Q: The target is tRNA (guanine-N(7)-)-methyltransferase: MRRRKKKGADLKLLSYTDCVFHENVEEMAGKWHERFGNENPIHIEVGTGKGQFITTLAELNPDKNYIAMEIKEEVLLHAVYKAKEKGLTNILFIWGDVKMLPEYFDVAELARIYVNFCDPWPKNRWAKRRLTHSDFLNIYRRVLDENGEIHFKTDNEKLFEFSLNEIAENDWKLKNISLDLANSNYEENVTTEYEDKFMAQGMKIYRLEAAKRK

The starting minibinder is: GIDDLDLTEEQKEDLRYLVEYLEGYLKRFGFSDDEIKEKLKEYIEEVVDNEDYEIESLFRIIMRLVRNQ

Structure prediction before any mutation:
Amino acid sequence: MRRRKKKGADLKLLSYTDCVFHENVEEMAGKWHERFGNENPIHIEVGTGKGQFITTLAELNPDKNYIAMEIKEEVLLHAVYKAKEKGLTNILFIWGDVKMLPEYFDVAELARIYVNFCDPWPKNRWAKRRLTHSDFLNIYRRVLDENGEIHFKTDNEKLFEFSLNEIAENDWKLKNISLDLANSNYEENVTTEYEDKFMAQGMKIYRLEAAKRK
Amino acid sequence: GIDDLDLTEEQKEDLRYLVEYLEGYLKRFGFSDDEIKEKLKEYIEEVVDNEDYEIESLFRIIMRLVRNQ
């Protein structure tokens, strides 16, 4: 399915054997705290892009562990470069697909999942590809601990409407819903590269948090 | 055009929808009609050159064009 388009990016990415995981990632299930060398909460961004969001969080929160997951090797390579430039030691990278989370992580191994500006898949017959579809919500529920949360933001109003309904229908507690993030009271927002470009155009960003119901 | 591509009818319909979707995004970012035509030509050529017509690949190509303006 995934196309290999850029020569050398895959080889360069895999050369970072200290922090990049691609082959046999399922062997890490239940062992991520050991790999980080501490018991700090593990947060993951699925579809991390070029890594501005997750590397900024890792820099601001040395008492947390971060995993950046991205399917596109050339994109993930930029995130690795950012982490190395900042000297970060609390971040690891998975070159892989979000569908594999149940194989990559043990039950309740993660404390938080970030889903930022995922592909909206606007046709109804593509709904199962949306990262807030019930199939993915069930995956997230499995790998999140009892206090775990999904933090979601998007520029797409229809995807946000779908996500509100899907999350509510799948037994999550919705909170901190914003229909206009830039003009909200959410002061702790860390932005993505895409988010900065989109906000420069004066466009609205929608955000929510979804907590597991106990 | 899209009609001339060696694609199934469902793939052609999906591609037409995605091109229209890309047009919407490019207009939101302030591209002129001429710039949009040029970007759409680049998109179609990349789809053809990659020979991977799965819908997930097509959508990712479109969104990459949007993101890399």

All structures and binding outcomes here are computed from modelled complexes, not measured.

Tell me what the binder mutation F59M does to predicted affinity.

A: Raises it greatly. The starting binder has no reliable pose, whereas M59 in helix 3 rests against target D119 and W121. A flexible side chain may fit where a rigid ring cannot. This becomes the working design.

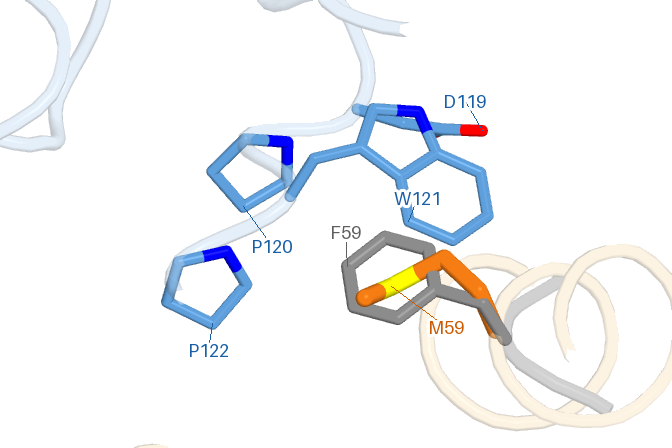
F59M beside target D119, P120 and W121, with the old side chain gray, the new one orange and target residues blue. These views use one predicted model apiece and draw its polar contacts as dashes; only those that persist from model to model count as bonds in the text.

Q: In which direction does M59K push predicted binding?

A: Sharply downward. Methionine's fit against target D119 and W121 gives way to an uncertain pose. Despite the nearby aspartate, this spot seems to prefer an uncharged group, and M59 stays.

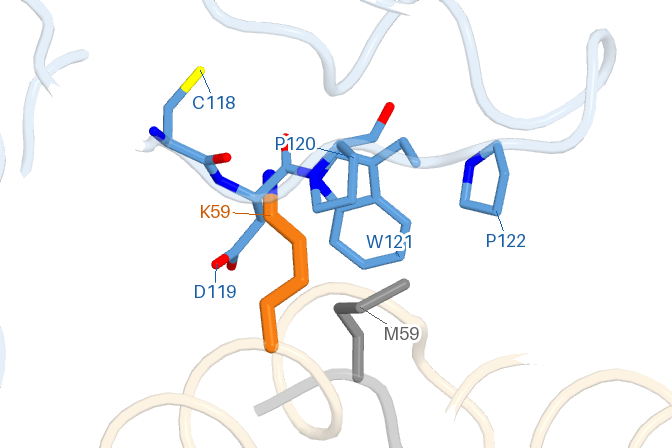
M59K overlaid on the earlier pose, near target D119, P120 and W121.

Q: Does D14Q+F29Q help or hurt?

A: Hurts badly in the prediction, leaving no dependable pose. In helix 1, D14 normally forms salt bridges with target K123 and R125 and touches W126, while binder F29 lies against target Y194, F198 and M203. Losing the charge, the ring or both could be responsible.

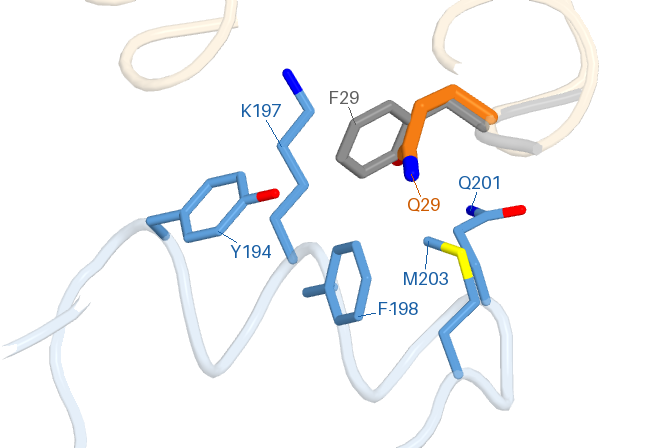
F29Q overlaid on the earlier pose, near target Y194, F198 and M203.

Q: What does D49E+R67W do to expected affinity?

A: Lowers it. Binder W67 keeps arginine's contact with target Y194 and adds a backbone hydrogen bond to K197, but loses the D119 salt bridge and the hydrogen bond to F117's backbone. Binder position 49 stops grazing target R2, and binder E56 gains a salt bridge with target K99. Arginine's lost bonds are a plausible cause, though the mutations are not separated.

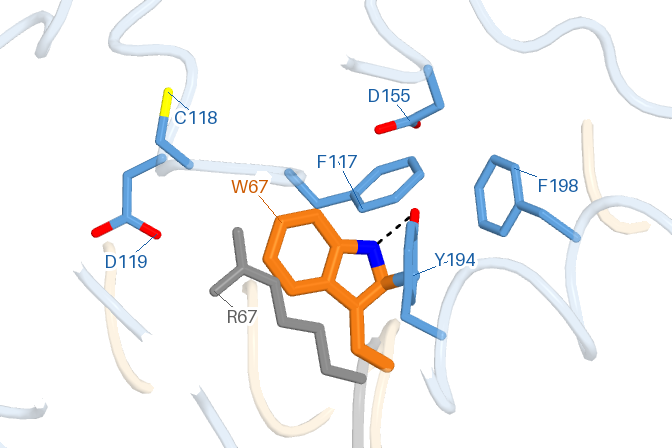
R67W near target F117, D119 and Y194.

Q: Which way does D34E+D49E push modelled binding?

A: Nowhere; it stays about level, so neither is kept. Both helix 2 residues lengthen without changing charge. Position 34 still makes no lasting contact, and position 49 merely brushes target M1 and R3 instead of R2.

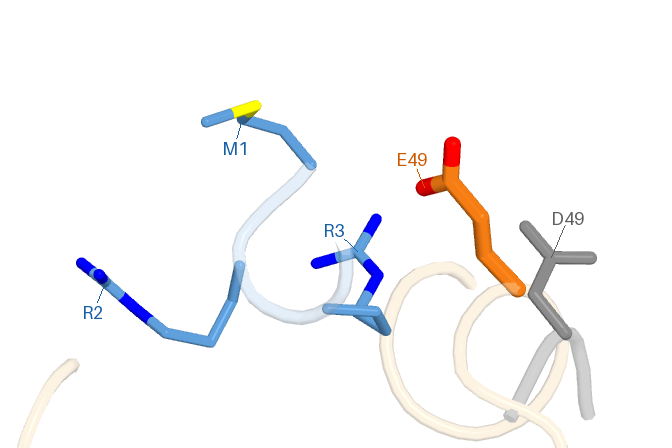
D49E near target M1, R2 and R3.

Q: Does F29M+D49E help or hurt?

A: Helps, by the prediction, and both join the working design. Binder M29 keeps the contact with target M203 but gives up Y194 and F198, while binder E49 turns a faint touch on target R2 into a salt bridge. Neither earns sole credit, and D49E brings no gain in its earlier pairings.

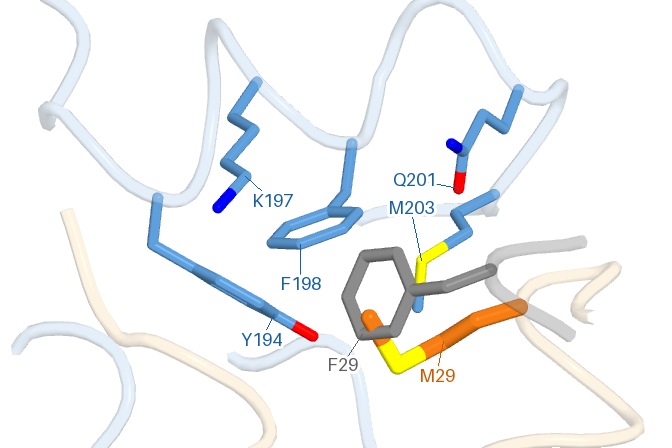
F29M near target Y194, F198 and M203.

Q: Tell me what D14I does to computed affinity.

A: Lowers it greatly, and the binder has no clear placement. Isoleucine cannot replace aspartate's salt bridges to target K123 and R125, which suggests that this basic patch needs an acidic partner.

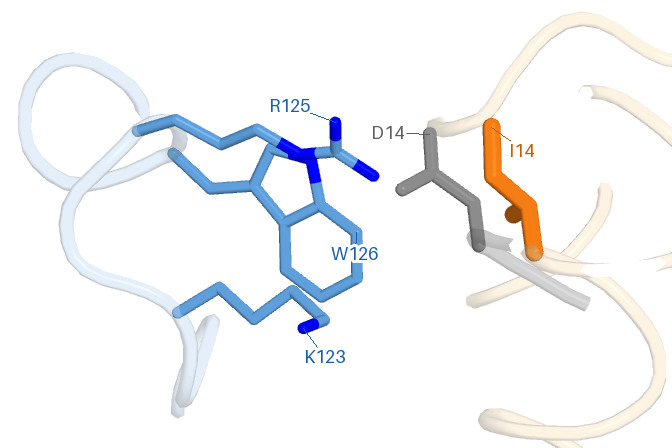
D14I near target K123, R125 and W126.

Q: In which direction does M59L push predicted binding?

A: Steeply downward. Leucine still meets target W121 but loses D119. Both side chains are hydrophobic, so methionine's unbranched shape and longer reach probably matter.

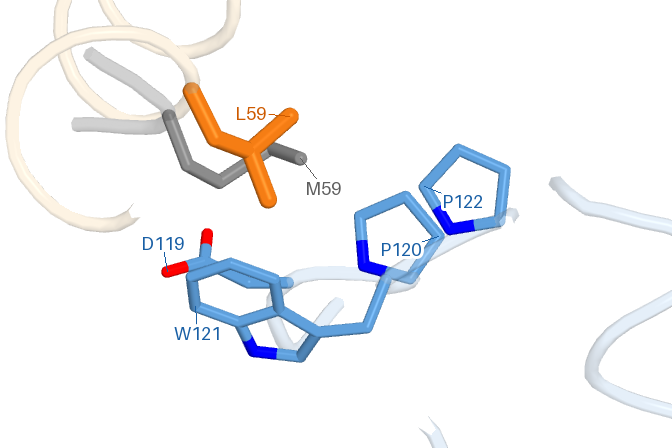
M59L near target D119, P120 and W121.

Q: Does E51Q help or hurt?

A: Neither; the prediction hardly moves. This binder loop residue has no persistent target contact with or without its charge, and E51 remains.

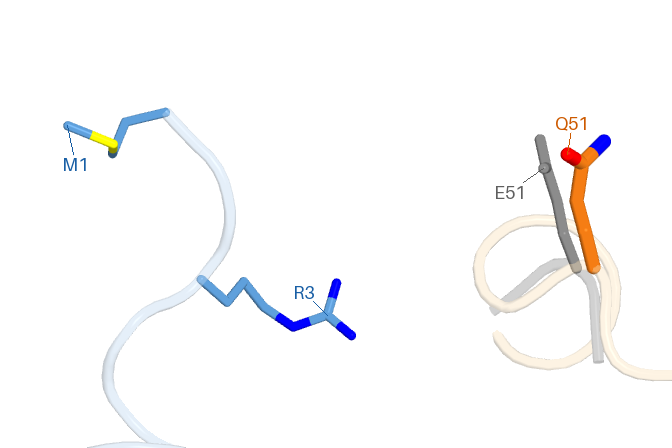
E51Q with target M1 and R3.

Q: What does M63I do to modelled affinity?

A: Lowers it. This helix 3 residue trades contact with target P120 for D119. Branched isoleucine may follow the target loop less closely than methionine.

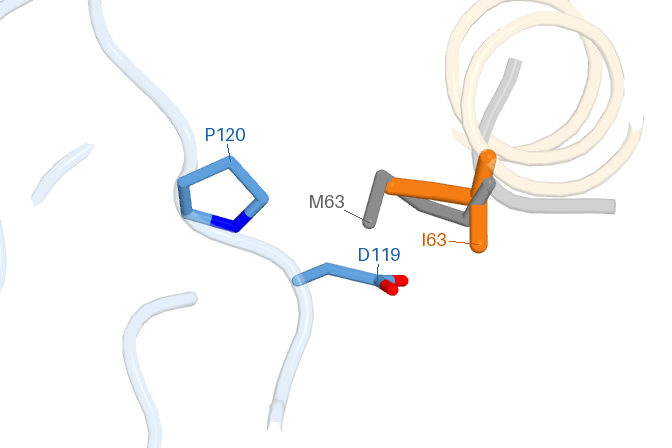
M63I near target D119 and P120.

Q: Which way does D14S+M29L push expected binding?

A: Far downward, with no trustworthy pose. Serine lacks the charge that pairs with target K123 and R125, and leucine replaces the methionine resting on target M203. The D14I variant makes the lost acid a likely culprit, but M29L may contribute.

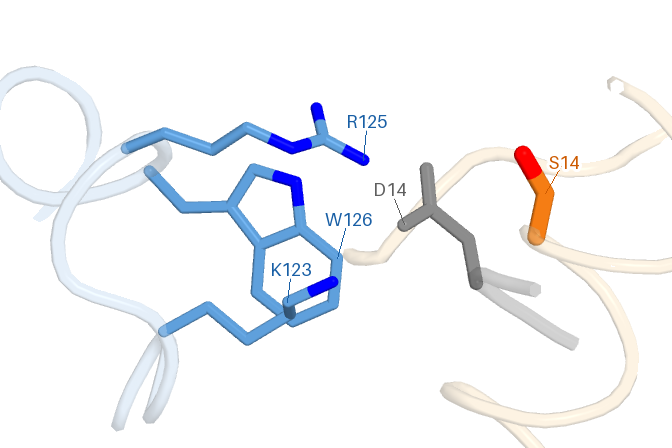
D14S overlaid on the earlier pose, near target K123, R125 and W126.

Q: Does F31K help or hurt?

A: Neither, as modelled, so it is left out. In this binder loop, phenylalanine has no steady partner and lysine only skims target Q201. Elsewhere, binder D52 meets target R2 and binder R64 nears the like-charged target K5, with little apparent net effect.

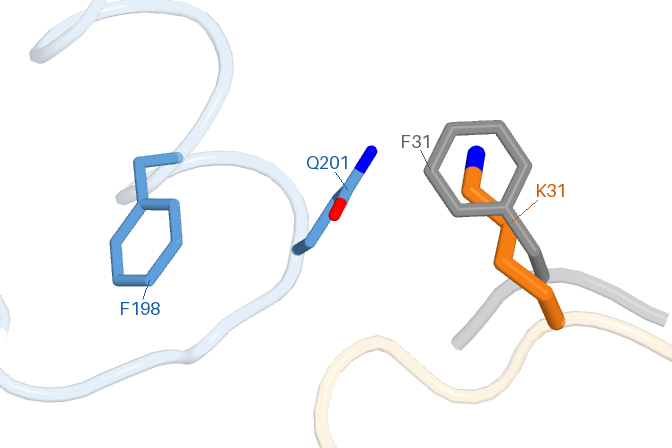
F31K near target F198 and Q201.

Q: Tell me what N50Y does to predicted affinity.

A: Lowers it. Asparagine in helix 2 just reaches target R2; tyrosine brushes M1 through R4, and the pose shifts. The bulkier ring may disturb the fit, but such light contacts do not establish why.

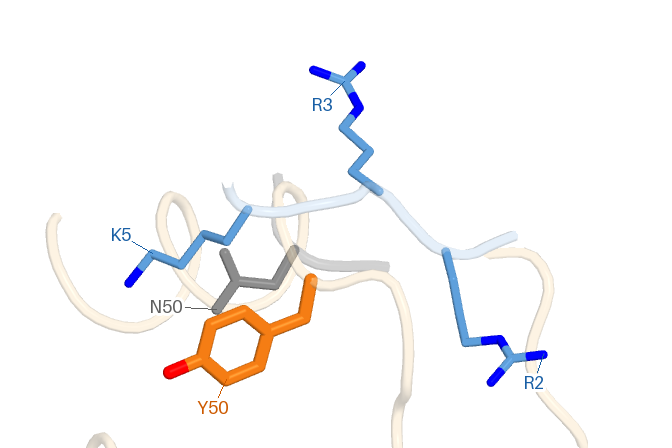
N50Y near target R2, R3 and K5.

Q: In which direction does R67E push computed binding?

A: Strongly downward. Glutamate loses arginine's hydrogen bond to the target F117 backbone and its contact with Y194, making only a backbone hydrogen bond to K197. Binder M63 also leaves target P120. A negative charge probably sits poorly near target D119.

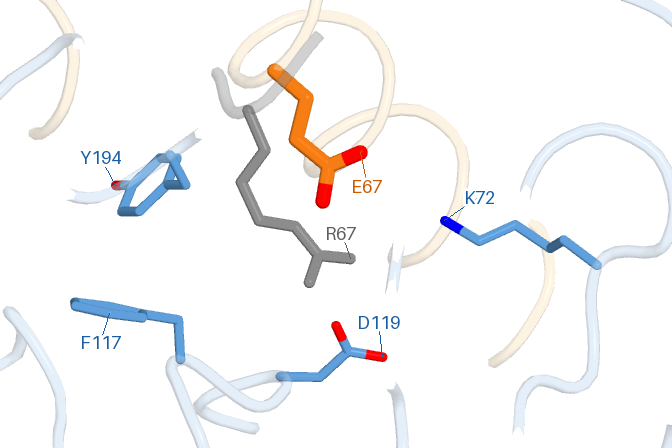
R67E near target F117, D119 and Y194.

Q: Does M59A+Q69R help or hurt?

A: Hurts severely in the prediction, and no convincing pose emerges. Alanine is probably too short to replace methionine against target D119 and W121. The binder's terminal Q69 has no stable contact to lose, though harm from arginine cannot be excluded.

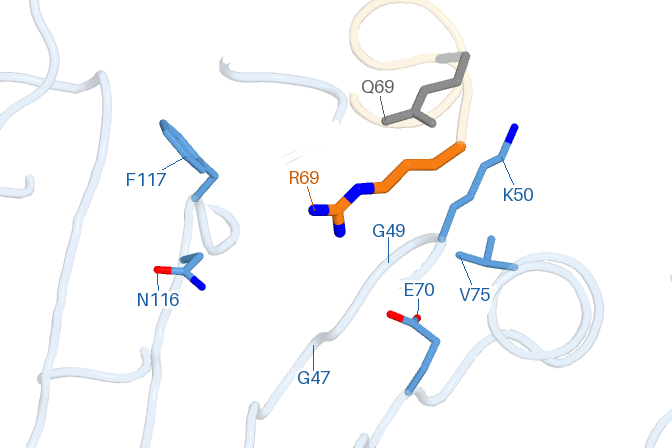
Q69R overlaid on the earlier pose, near target K50, E70 and F117.

Q: What does Y17D do to expected affinity?

A: Raises it, and the working design takes it on. Tyrosine in helix 1 lies against target P122, K123 and W126; aspartate keeps K123 and forms a salt bridge with R125. The neighbours rearrange: binder E20 replaces D14 in bridging to target K123, binder E10 leaves target R125, and binder M29 reaches target Q201. Another acid seems to suit this basic patch.

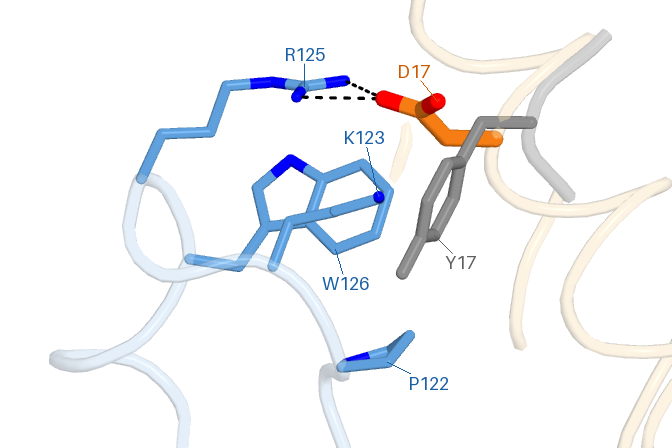
Y17D near target P122, K123, R125 and W126.

Q: Which way does Y25W+M59D push predicted binding?

A: Far downward. In helix 1, W25 keeps tyrosine's hydrogen bond to target Y194 and adds packing against Y194 and F198. Binder D59 still touches target W121, but loses P120 and brings its negative charge close to D119. Binder D17 gains target W126, while binder E20, R28 and M29 lose links to target K123, the D155 backbone and Q201, respectively. Repulsion and lost packing at position 59 are the likelier explanation, though Y25W is never tested alone.

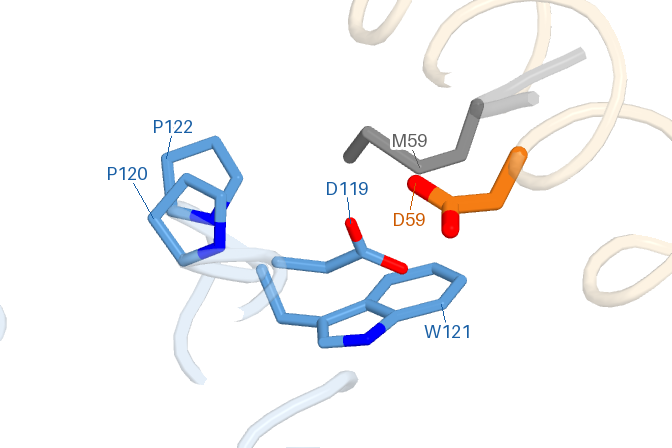
M59D near target D119, P120 and W121.

Q: Which design comes out best overall?

A: The one carrying Y17D+F29M+D49E+F59M, which has a confidently modelled interface and is predicted to bind far better than the start.

Its sequence is: GIDDLDLTEEQKEDLRDLVEYLEGYLKRMGFSDDEIKEKLKEYIEEVVENEDYEIESLMRIIMRLVRNQ

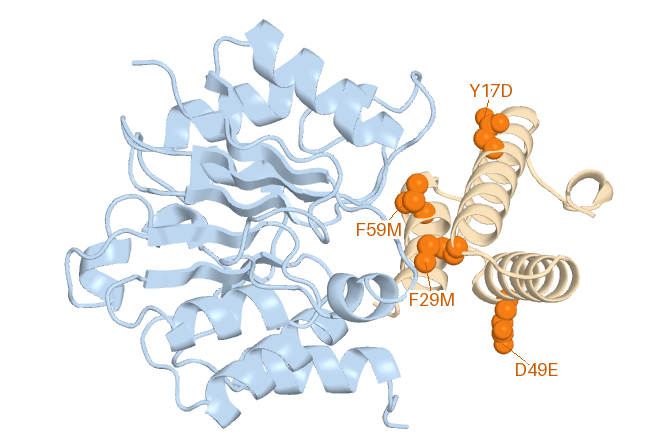
The final complex, with the target pale blue, the binder pale orange and side chains that differ from the start as orange spheres.

Q: What does this target want from a binder?

A: The predictions favor an interface carried by helices 1 and 3. Helix 3 needs flexible, nonpolar side chains against the target loop from D119 to W121: methionine beats every alternative tried at binder position 59, and beats isoleucine at 63. Position 67 favors arginine, which in the final model hydrogen-bonds to the target backbone at F117 and C118 and forms a salt bridge with D155.

On helix 1, the predictions favor acids at 14 and 17 which, with E20, face target K123 and R125. Binder Y21 covers target P120 and P122, and binder R28 pairs with target D155, though neither is varied. Binder Y25 hydrogen-bonds to target Y194, and binder M29 offers a nonpolar surface to target F198, Q201 and M203.

The predictions argue against removing the acid at binder position 14, reversing the charge at 67, adding tyrosine at 50, or putting a charged, branched or aromatic residue at 59. The mutations tried at the peripheral positions 31, 34 and 51 make little difference.